# Nanobody replacements against guanylate kinase

The target is guanylate kinase from Bacillota.

Target sequence: MSKGQLFIVSGPSGSGKDTILKEVLARCPRLEFSISTITRAMRKGEVEGEKYHFITKDKFLRLLEQGEFLEYNEYMGNFYGTPKTPVKKCLESGNDMILEVDVNGAEKVRSQLPDVVSIFIMPPSLEVLKKRLSGRGTETQEAILGRLKTAISEIKRASEFDYIVVNDNLECAVDNLISIIKSERSKRERMYYIIDEVLKDVGSFNW

Starting nanobody binder, numbered sequentially: EVQLVESGGGLVQAGGSLRLSCVASGITLGNGQVAWYRQPPGNERDWVATIKGDKLWYADSVKGRFTVSRDNAKNTLYLQMNSLEPEDTATYYCWDRRHKIWGQGTLVTVSS

A model of the two together, with the target as the first chain:
């Protein structure tokens, strides 16, 4: 059995990325999600081990010195990182794994790992994106414009990714992402074992 | 025919320096992403350094000692290795991400 594939998934705020990933993980077999390690305090409604592992800054820095992270970031005094060991164990078991990161995290992972597949979740238009960012009704116009400018800068980097999935219709976007994952499972590099398996009896085959 | 060919490896004393080259043929490296990896004896292949356009990335174990660079006129990727340690002993490979190709490797041995 061949090793699993690491997928990195990025997309701007308002792309619907989280909803797509929840549905894909529910439907697609042999697919795991990488739980990030963070140092900020747990917020109301969060559960240890669902989306994040919450640890102290001191422990994070010790793990970092030990080389235990594939990638890490610092944001507003808190650290975020992707643990190496769960990813390695998942891929060695033959299961695929999704790593959700921003475009800078994706660049860091690509710079280090030759065998990653990267996917960008795209809103269908700037108008839809603006509408999705504006829909909460509690933010200032200046805040909404700032979020839109950030999203545009991220969209300009979509060309760095192996695949782009447009989220116009959720069901279609989910199907497209599942199709990419399943198609990568059929690549020659993952399927070499089947050549040997089919030909194992060639010498004794009754023609 | 598309290939990457590494050279410049050899035996060197600890504290010494070597410069590795990776010459591309059949493709143009350009401003694309190219990287150095190394495989110590009996171990898995580890990332060393990456260059993409003007951006440079280094593994923590080599920061300050190794420098990656590219000469587009010669279609060649370089790795300058200074202050070599016995732990740097490995076969060094170059990797071109766009074409998904590896070189055949060049052996570096650092003696104490």
């Amino acid at each position: 059995m061949s090793k699993g594939q690491l997928f990195i998934v990025s997309g701007p705020s308002g792309s619907g990325k989280d909803t797509i990933l929840k549905e894909v993980l529910a439907r697609c077999p042999r697919l795991e999600f990488s739980i990030s390690t963070i140092t900020r305090a747990m917020r109301k409604g969060e559960v240890e081990g669902e989306k994040y592992h919450f640890i102290t800054k001191d422990k994070f820095l010790r793990l970092l010195e030990q080389g235990e992270f594939l990638e890490y970031n610092e944001y507003m005094g808190n650290f975020y990182g992707t643990p190496k060991t769960p990813v390695k164990k998942c891929l060695e078991s033959g299961n695929d794994m999704i790593l959700e990161v921003d475009v800078n995290g994706a660049e860091k992972v690509r710079s280090q790992l030759p065998d990653v597949v990267s996917i960008f979740i795209m809103p269908p238009s700037l108008e839809v994106l603006k509408k999705r960012l504006s829909g909460r009704g509690t933010e200032t116009q200046e805040a909404i414009l700032g979020r839109l400018k950030t999203a545009i800068s991220e969209i300009k980097r979509a060309s760095e990714f192996d695949y782009i999935v447009v989220n116009d219709n959720l069901e279609c976007a989910v199907d497209n992402l599942i199709s990419i994952i399943k198609s990568e499972r059929s690549k020659r590099e993952r399927m070499y074992y089947i050549i040997d398996e089919v030909l194992k009896d060639v010498g004794s085959f009754n023609w | 025919e598309v290939q990457l060919v590494e050279s410049g490896g050899g035996l060197v004393q600890a504290g010494g320096s070597l410069r590795l080259s990776c010459v591309a043929s059949g493709i143009t490296l350009g401003n694309g992403q190219v990287a150095w990896y190394r495989q110590p004896p009996g171990n898995e292949r580890d990332w060393v350094a990456t260059i993409k356009g003007d951006k440079l990335w280094y593994a923590d174990s080599v920061k300050g000692r190794f420098t990656v660079s590219r000469d587009n006129a010669k279609n060649t990727l370089y790795l300058q290795m200074n202050s070599l340690e016995p732990e740097d002993t490995a076969t060094y490979y170059c990797w071109d991400r766009r074409h998904k190709i590896w070189g055949q490797g060049t052996l570096v041995t650092v003696s104490s």

All structures and binding outcomes here are computed, not measured.

## Step 1: aspartate 54 to asparagine, tryptophan 57 to tyrosine

Problem: How does this binder variant compare with the reference, initially the starting design?

Solution: It is predicted to bind more weakly, so the reference stays. In CDR2, Asp54 has no steady contact, while Trp57 rests against the target's Glu107 and Ser111. The variant has no reliable pose to explain the decline.

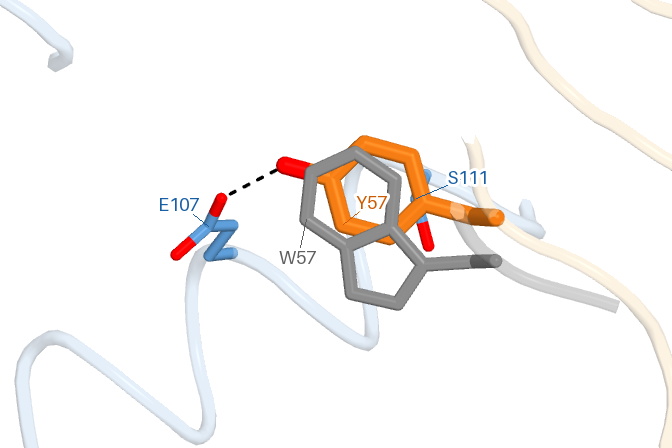
Tryptophan 57 to tyrosine near Glu107 and Ser111, with the old side chain gray, the new orange and target residues blue. Each close-up shows one of several predicted models, with close polar atoms joined by dashes; only those that persist from model to model count as bonds in the text.

## Step 2: threonine 50 to lysine, tryptophan 95 to phenylalanine

Problem: Should we expect these replacements to improve the binder?

Solution: No, expect a large decline; neither is kept. Thr50 in CDR2 packs against the target's Ser111 and hydrogen-bonds to its backbone, while Trp95 in CDR3 lies against target Pro114. No dependable pose emerges. Lysine may be too long, or phenylalanine too small.

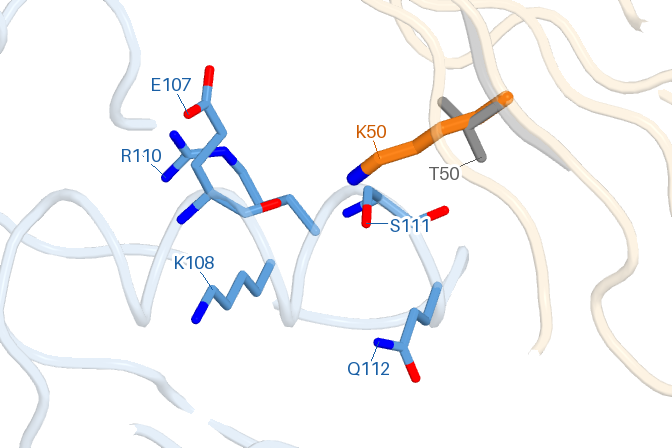
Threonine 50 to lysine, overlaid on the earlier pose near target Ser111.

## Step 3: tryptophan 57 to leucine, lysine 100 to tyrosine

Problem: Characterise the effect on binding.

Solution: Unfavourable: predicted binding suffers greatly, and both are dropped. The variant cannot be placed confidently. Lys100 in CDR3 has no steady contact to lose, so the missing ring against the target's Glu107 and Ser111 is a plausible but unproven cause.

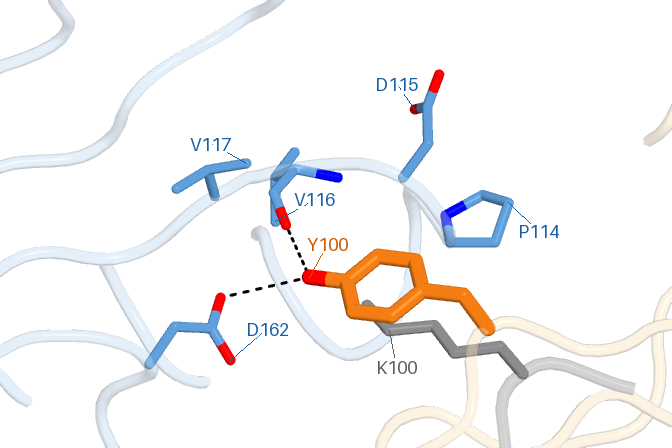
Lysine 100 to tyrosine, with target Pro114, Asp115 and Asp162.

## Step 4: threonine 50 to isoleucine, arginine 97 to leucine

Problem: What verdict would you give this pair?

Solution: Unfavourable; modelled binding falls sharply, and the reference stands. Arg97 in CDR3 packs against the target's Arg110 despite their like charges, and hydrogen-bonds to the backbone of Leu113, Pro114 and Val116. The pose becomes uncertain, perhaps because neither new side chain can hydrogen-bond.

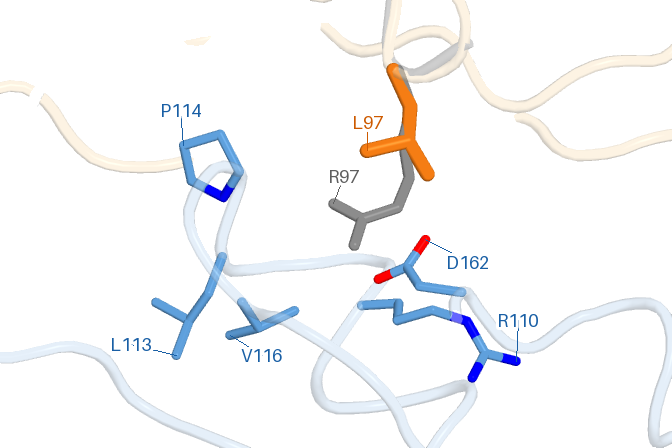
Arginine 97 to leucine, overlaid on the earlier pose near target Arg110, Pro114 and Val116.

## Step 5: threonine 50 to proline, arginine 97 to tryptophan

Problem: Does this variant bind more tightly than the reference?

Solution: No; predicted binding is far weaker, and it is discarded. No convincing pose forms. Proline lacks the hydroxyl that Thr50 offers the target's Ser111, and rigid tryptophan probably cannot reproduce arginine's backbone bonds.

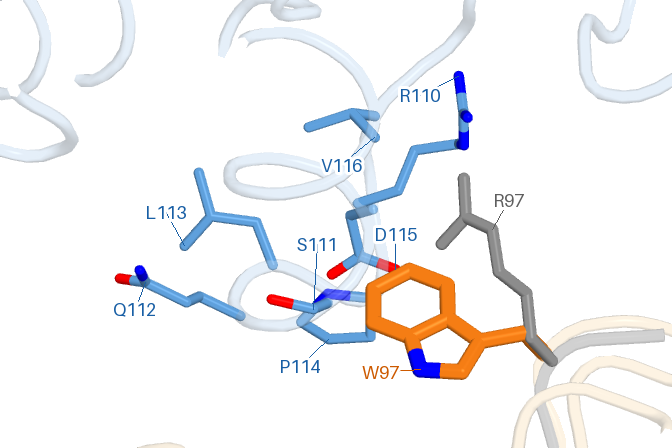
Arginine 97 to tryptophan, overlaid on the earlier pose near target Arg110 and Pro114.

## Step 6: lysine 55 to tryptophan, arginine 97 to asparagine

Problem: Comment on whether this pair favours binding.

Solution: It strongly disfavours computed binding and is set aside. Lys55 in CDR2 forms a salt bridge with the target's Glu107, which tryptophan cannot do. Asparagine may be too short to replace Arg97. With the pose unresolved, either could be responsible.

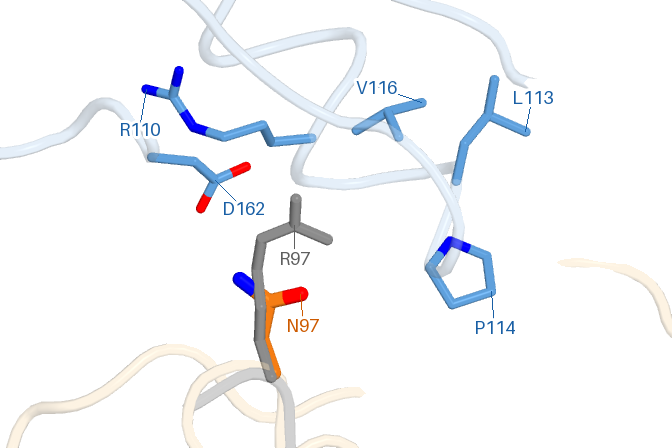
Arginine 97 to asparagine, overlaid on the earlier pose near target Pro114 and Val116.

## Step 7: glutamine 33 to leucine, tryptophan 57 to tyrosine

Problem: Describe how this variant binds relative to the reference.

Solution: It is predicted to bind more tightly and becomes the reference. In CDR1, Leu33 trades glutamine's hydrogen bond to the backbone of target Arg110 for packing against Arg110 and Ser111. Tyr57 retains tryptophan's packing and adds a hydrogen bond to target Glu107. The binder's Lys52 gains a salt bridge to Glu107, while Lys55 stops packing there. Tyr57 also appears in step 1, so its value seems to depend on context.

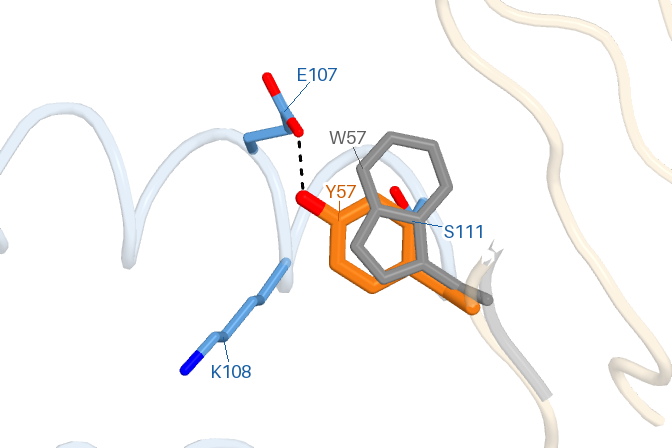
Tryptophan 57 to tyrosine, with target Glu107, Lys108 and Ser111.

## Step 8: lysine 52 to asparagine, arginine 97 to leucine

Problem: If we introduce these replacements, should the binder improve?

Solution: No, expect a steep decline; the reference holds. In that reference, Lys52 in CDR2 forms salt bridges with the target's Glu107 and Glu160. Arg97 pairs with target Asp162 and bonds to the backbone of Pro114 and Val116. Losing both charges may explain why no trustworthy pose remains.

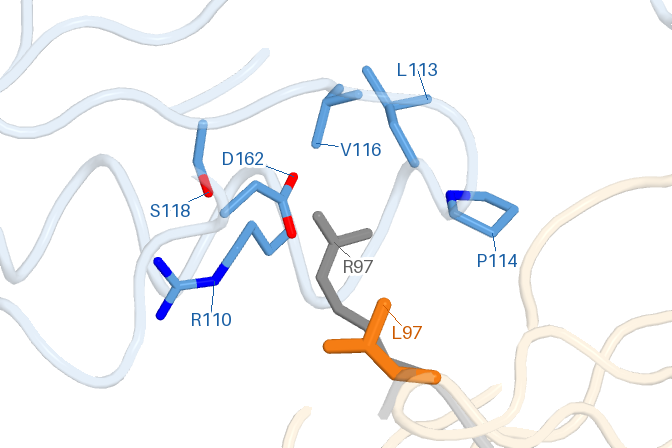
Arginine 97 to leucine, with target Pro114, Val116 and Asp162.

## Step 9: threonine 50 to histidine, arginine 97 to isoleucine

Problem: Characterise this pair's effect on binding.

Solution: Unfavourable: modelled binding suffers badly, and neither carries forward. The pose is doubtful. Histidine may crowd the target's Ser111, and isoleucine offers no charge to target Asp162.

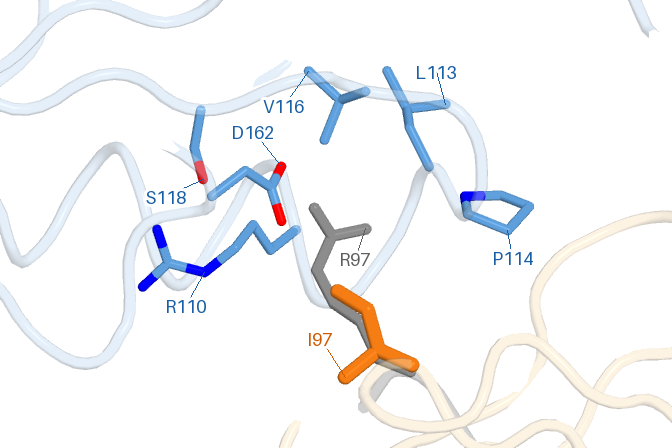
Arginine 97 to isoleucine, overlaid on the earlier pose near target Val116 and Asp162.

## Step 10: leucine 33 to isoleucine

Problem: What verdict would you give this replacement?

Solution: Unfavourable; predicted binding drops steeply, so leucine stays. Leu33 packs against the target's Arg110 and Ser111, whereas its isomer yields no reliable pose. Branching closer to the backbone may spoil the fit, suggesting that hydrophobicity alone is insufficient.

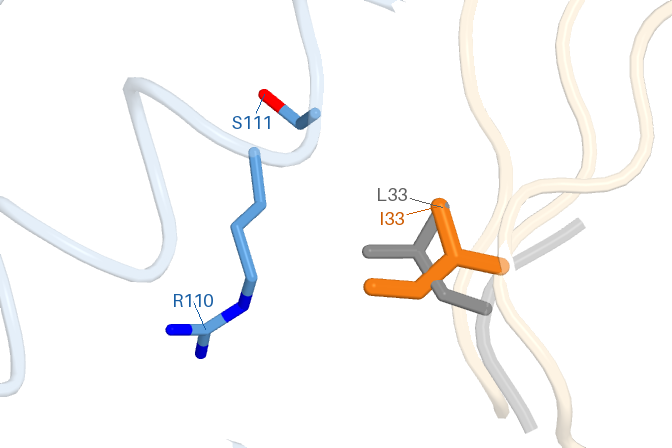
Leucine 33 to isoleucine, with target Arg110 and Ser111.

## Step 11: lysine 52 to threonine, aspartate 54 to asparagine

Problem: Does this variant bind the target more tightly than the reference?

Solution: Yes, it is predicted to, and both replacements are kept. Thr52 still packs against the target's Glu107, but gives up lysine's salt bridges and its closeness to positive target Arg157. Position 54 makes no steady contact before or after. Less repulsion from Arg157 or from the target's glutamates could help, but the contacts do not settle the cause.

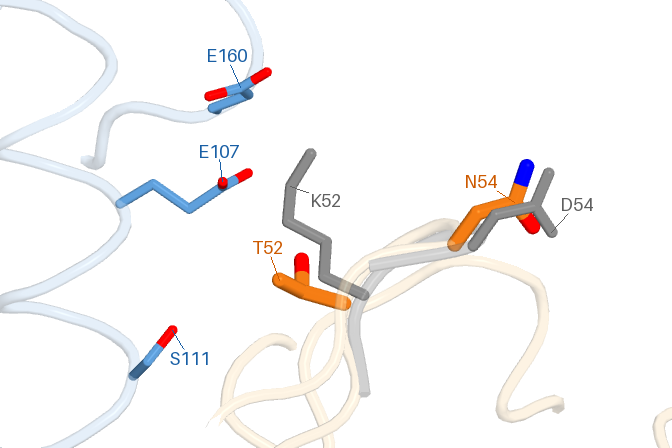
Lysine 52 to threonine and aspartate 54 to asparagine, with target Glu107 and Glu160.

## Step 12: arginine 97 to phenylalanine

Problem: Comment on whether this replacement favours binding.

Solution: It disfavours computed binding, so arginine stays. Phe97 packs against the target's Arg110 and Val116 but loses the backbone hydrogen bonds and the salt bridge to Asp162. The binder's Lys100 takes over that bridge, which suggests the backbone bonds are the harder part to replace.

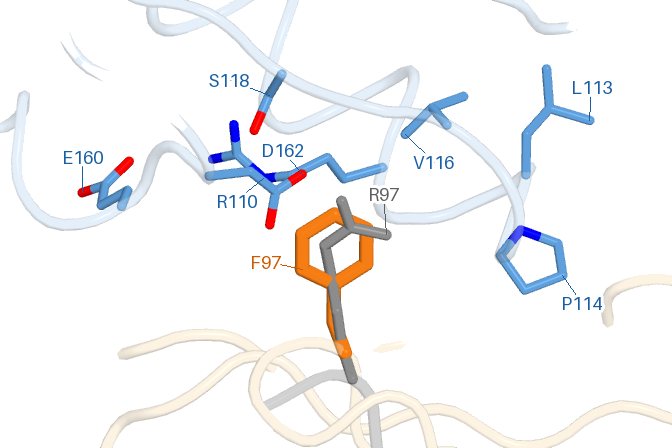
Arginine 97 to phenylalanine, with target Arg110, Val116 and Asp162.

## Step 13: leucine 33 to glycine, tyrosine 57 to phenylalanine

Problem: Describe this variant's binding relative to the reference.

Solution: It is predicted to bind far more weakly and is dropped. Gly33 loses the packing against the target's Arg110 and Ser111. Phe57 still touches target Glu107 and Ser111, but loses tyrosine's hydrogen bond to Glu107 and its contact with Lys108. The binder's Thr52 also leaves Glu107. Either replacement could drive the loss.

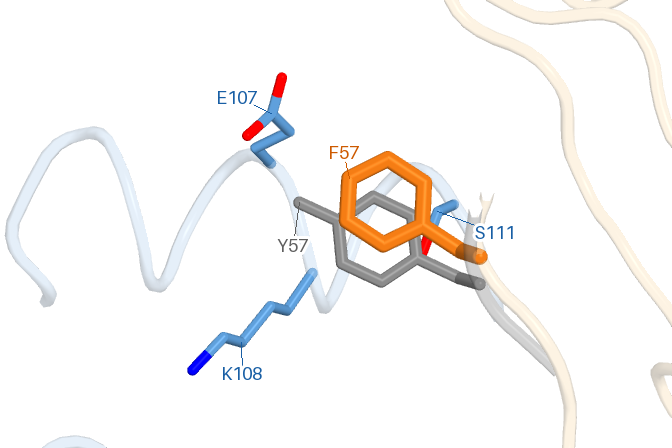
Tyrosine 57 to phenylalanine, with target Glu107, Lys108 and Ser111.

## Step 14: glycine 53 to glutamine

Problem: Should we expect this replacement to improve the binder?

Solution: Yes, improvement is expected, and it is kept. Gly53 in CDR2 has no steady contact, whereas glutamine's amide can reach the target's Glu160 and a hydrogen bond forms. The binder's Thr52 and Asn54 gain hydrogen bonds to target Glu107, apparently helping to offset the loss of Lys55's salt bridge.

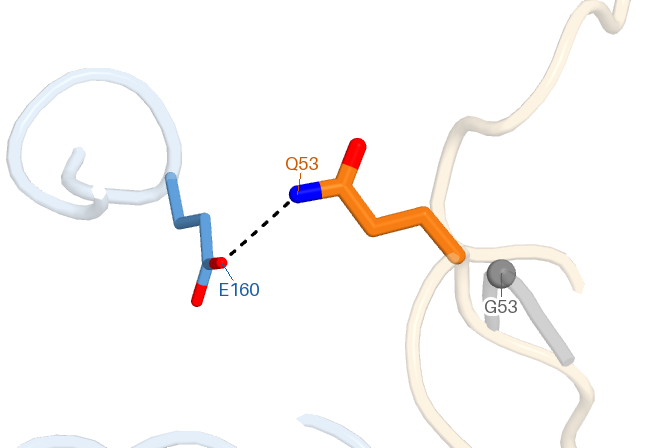
Glycine 53 to glutamine, with target Glu160.

## Step 15: arginine 97 to proline

Problem: Characterise this replacement's effect on binding.

Solution: Unfavourable: predicted binding suffers severely, and the reference stands. No credible pose remains. Proline cannot supply arginine's bonds to the target's Pro114, Val116 and Asp162, and may also distort CDR3.

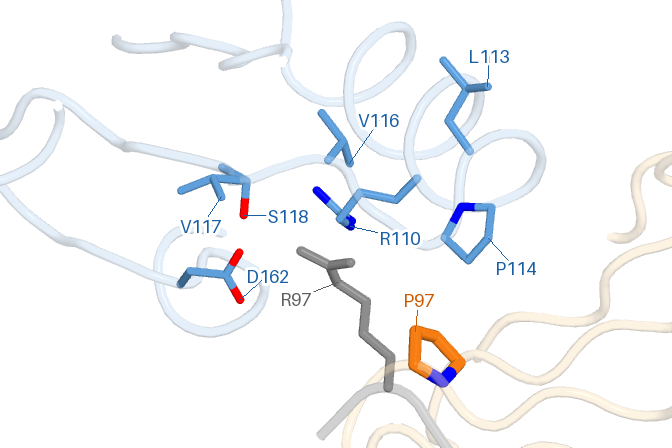
Arginine 97 to proline, with target Pro114, Val116 and Asp162.

## The final design and what the target wants

The best design comes from step 14 and carries Leu33, Thr52, Gln53, Asn54 and Tyr57. It has a confidently modelled interface and is predicted to bind far better than the start.

Final sequence: EVQLVESGGGLVQAGGSLRLSCVASGITLGNGLVAWYRQPPGNERDWVATITQNKLYYADSVKGRFTVSRDNAKNTLYLQMNSLEPEDTATYYCWDRRHKIWGQGTLVTVSS

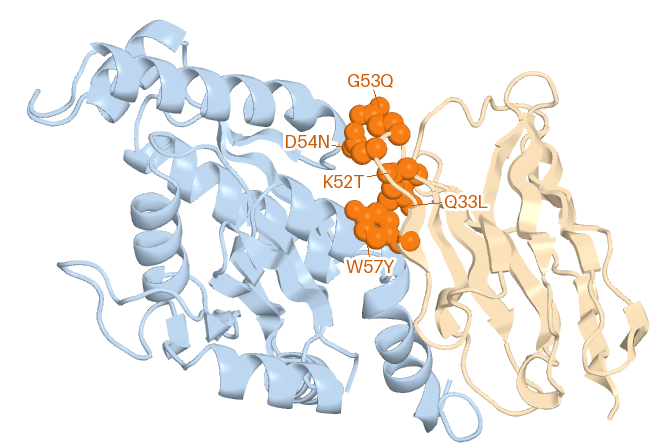
The final complex, with the target pale blue, the binder pale orange and side chains that differ from the start as orange spheres.

The predictions favour neutral hydrogen-bond donors in CDR2 facing the target's Glu107 and Glu160: Thr52, Gln53, Asn54 and Tyr57, whose ring also packs along the helix. They favour leucine at binder position 33 against target Arg110, and arginine at 97 to reach Asp162 and the backbone of Pro114 and Val116.

Binder Thr50 and framework Trp47 bond to the backbone of target Ser111, and framework Tyr37 to that of Gln112. The binder's Tyr37, Trp95 and Trp102 pack against target Pro114. None of these binder residues is tested alone.

The clearest things to avoid are replacing Arg97 and putting isoleucine at 33. Variants that replace Thr50, or place glycine at 33 or leucine or phenylalanine at 57, are also predicted to fare poorly, though each carries a second replacement.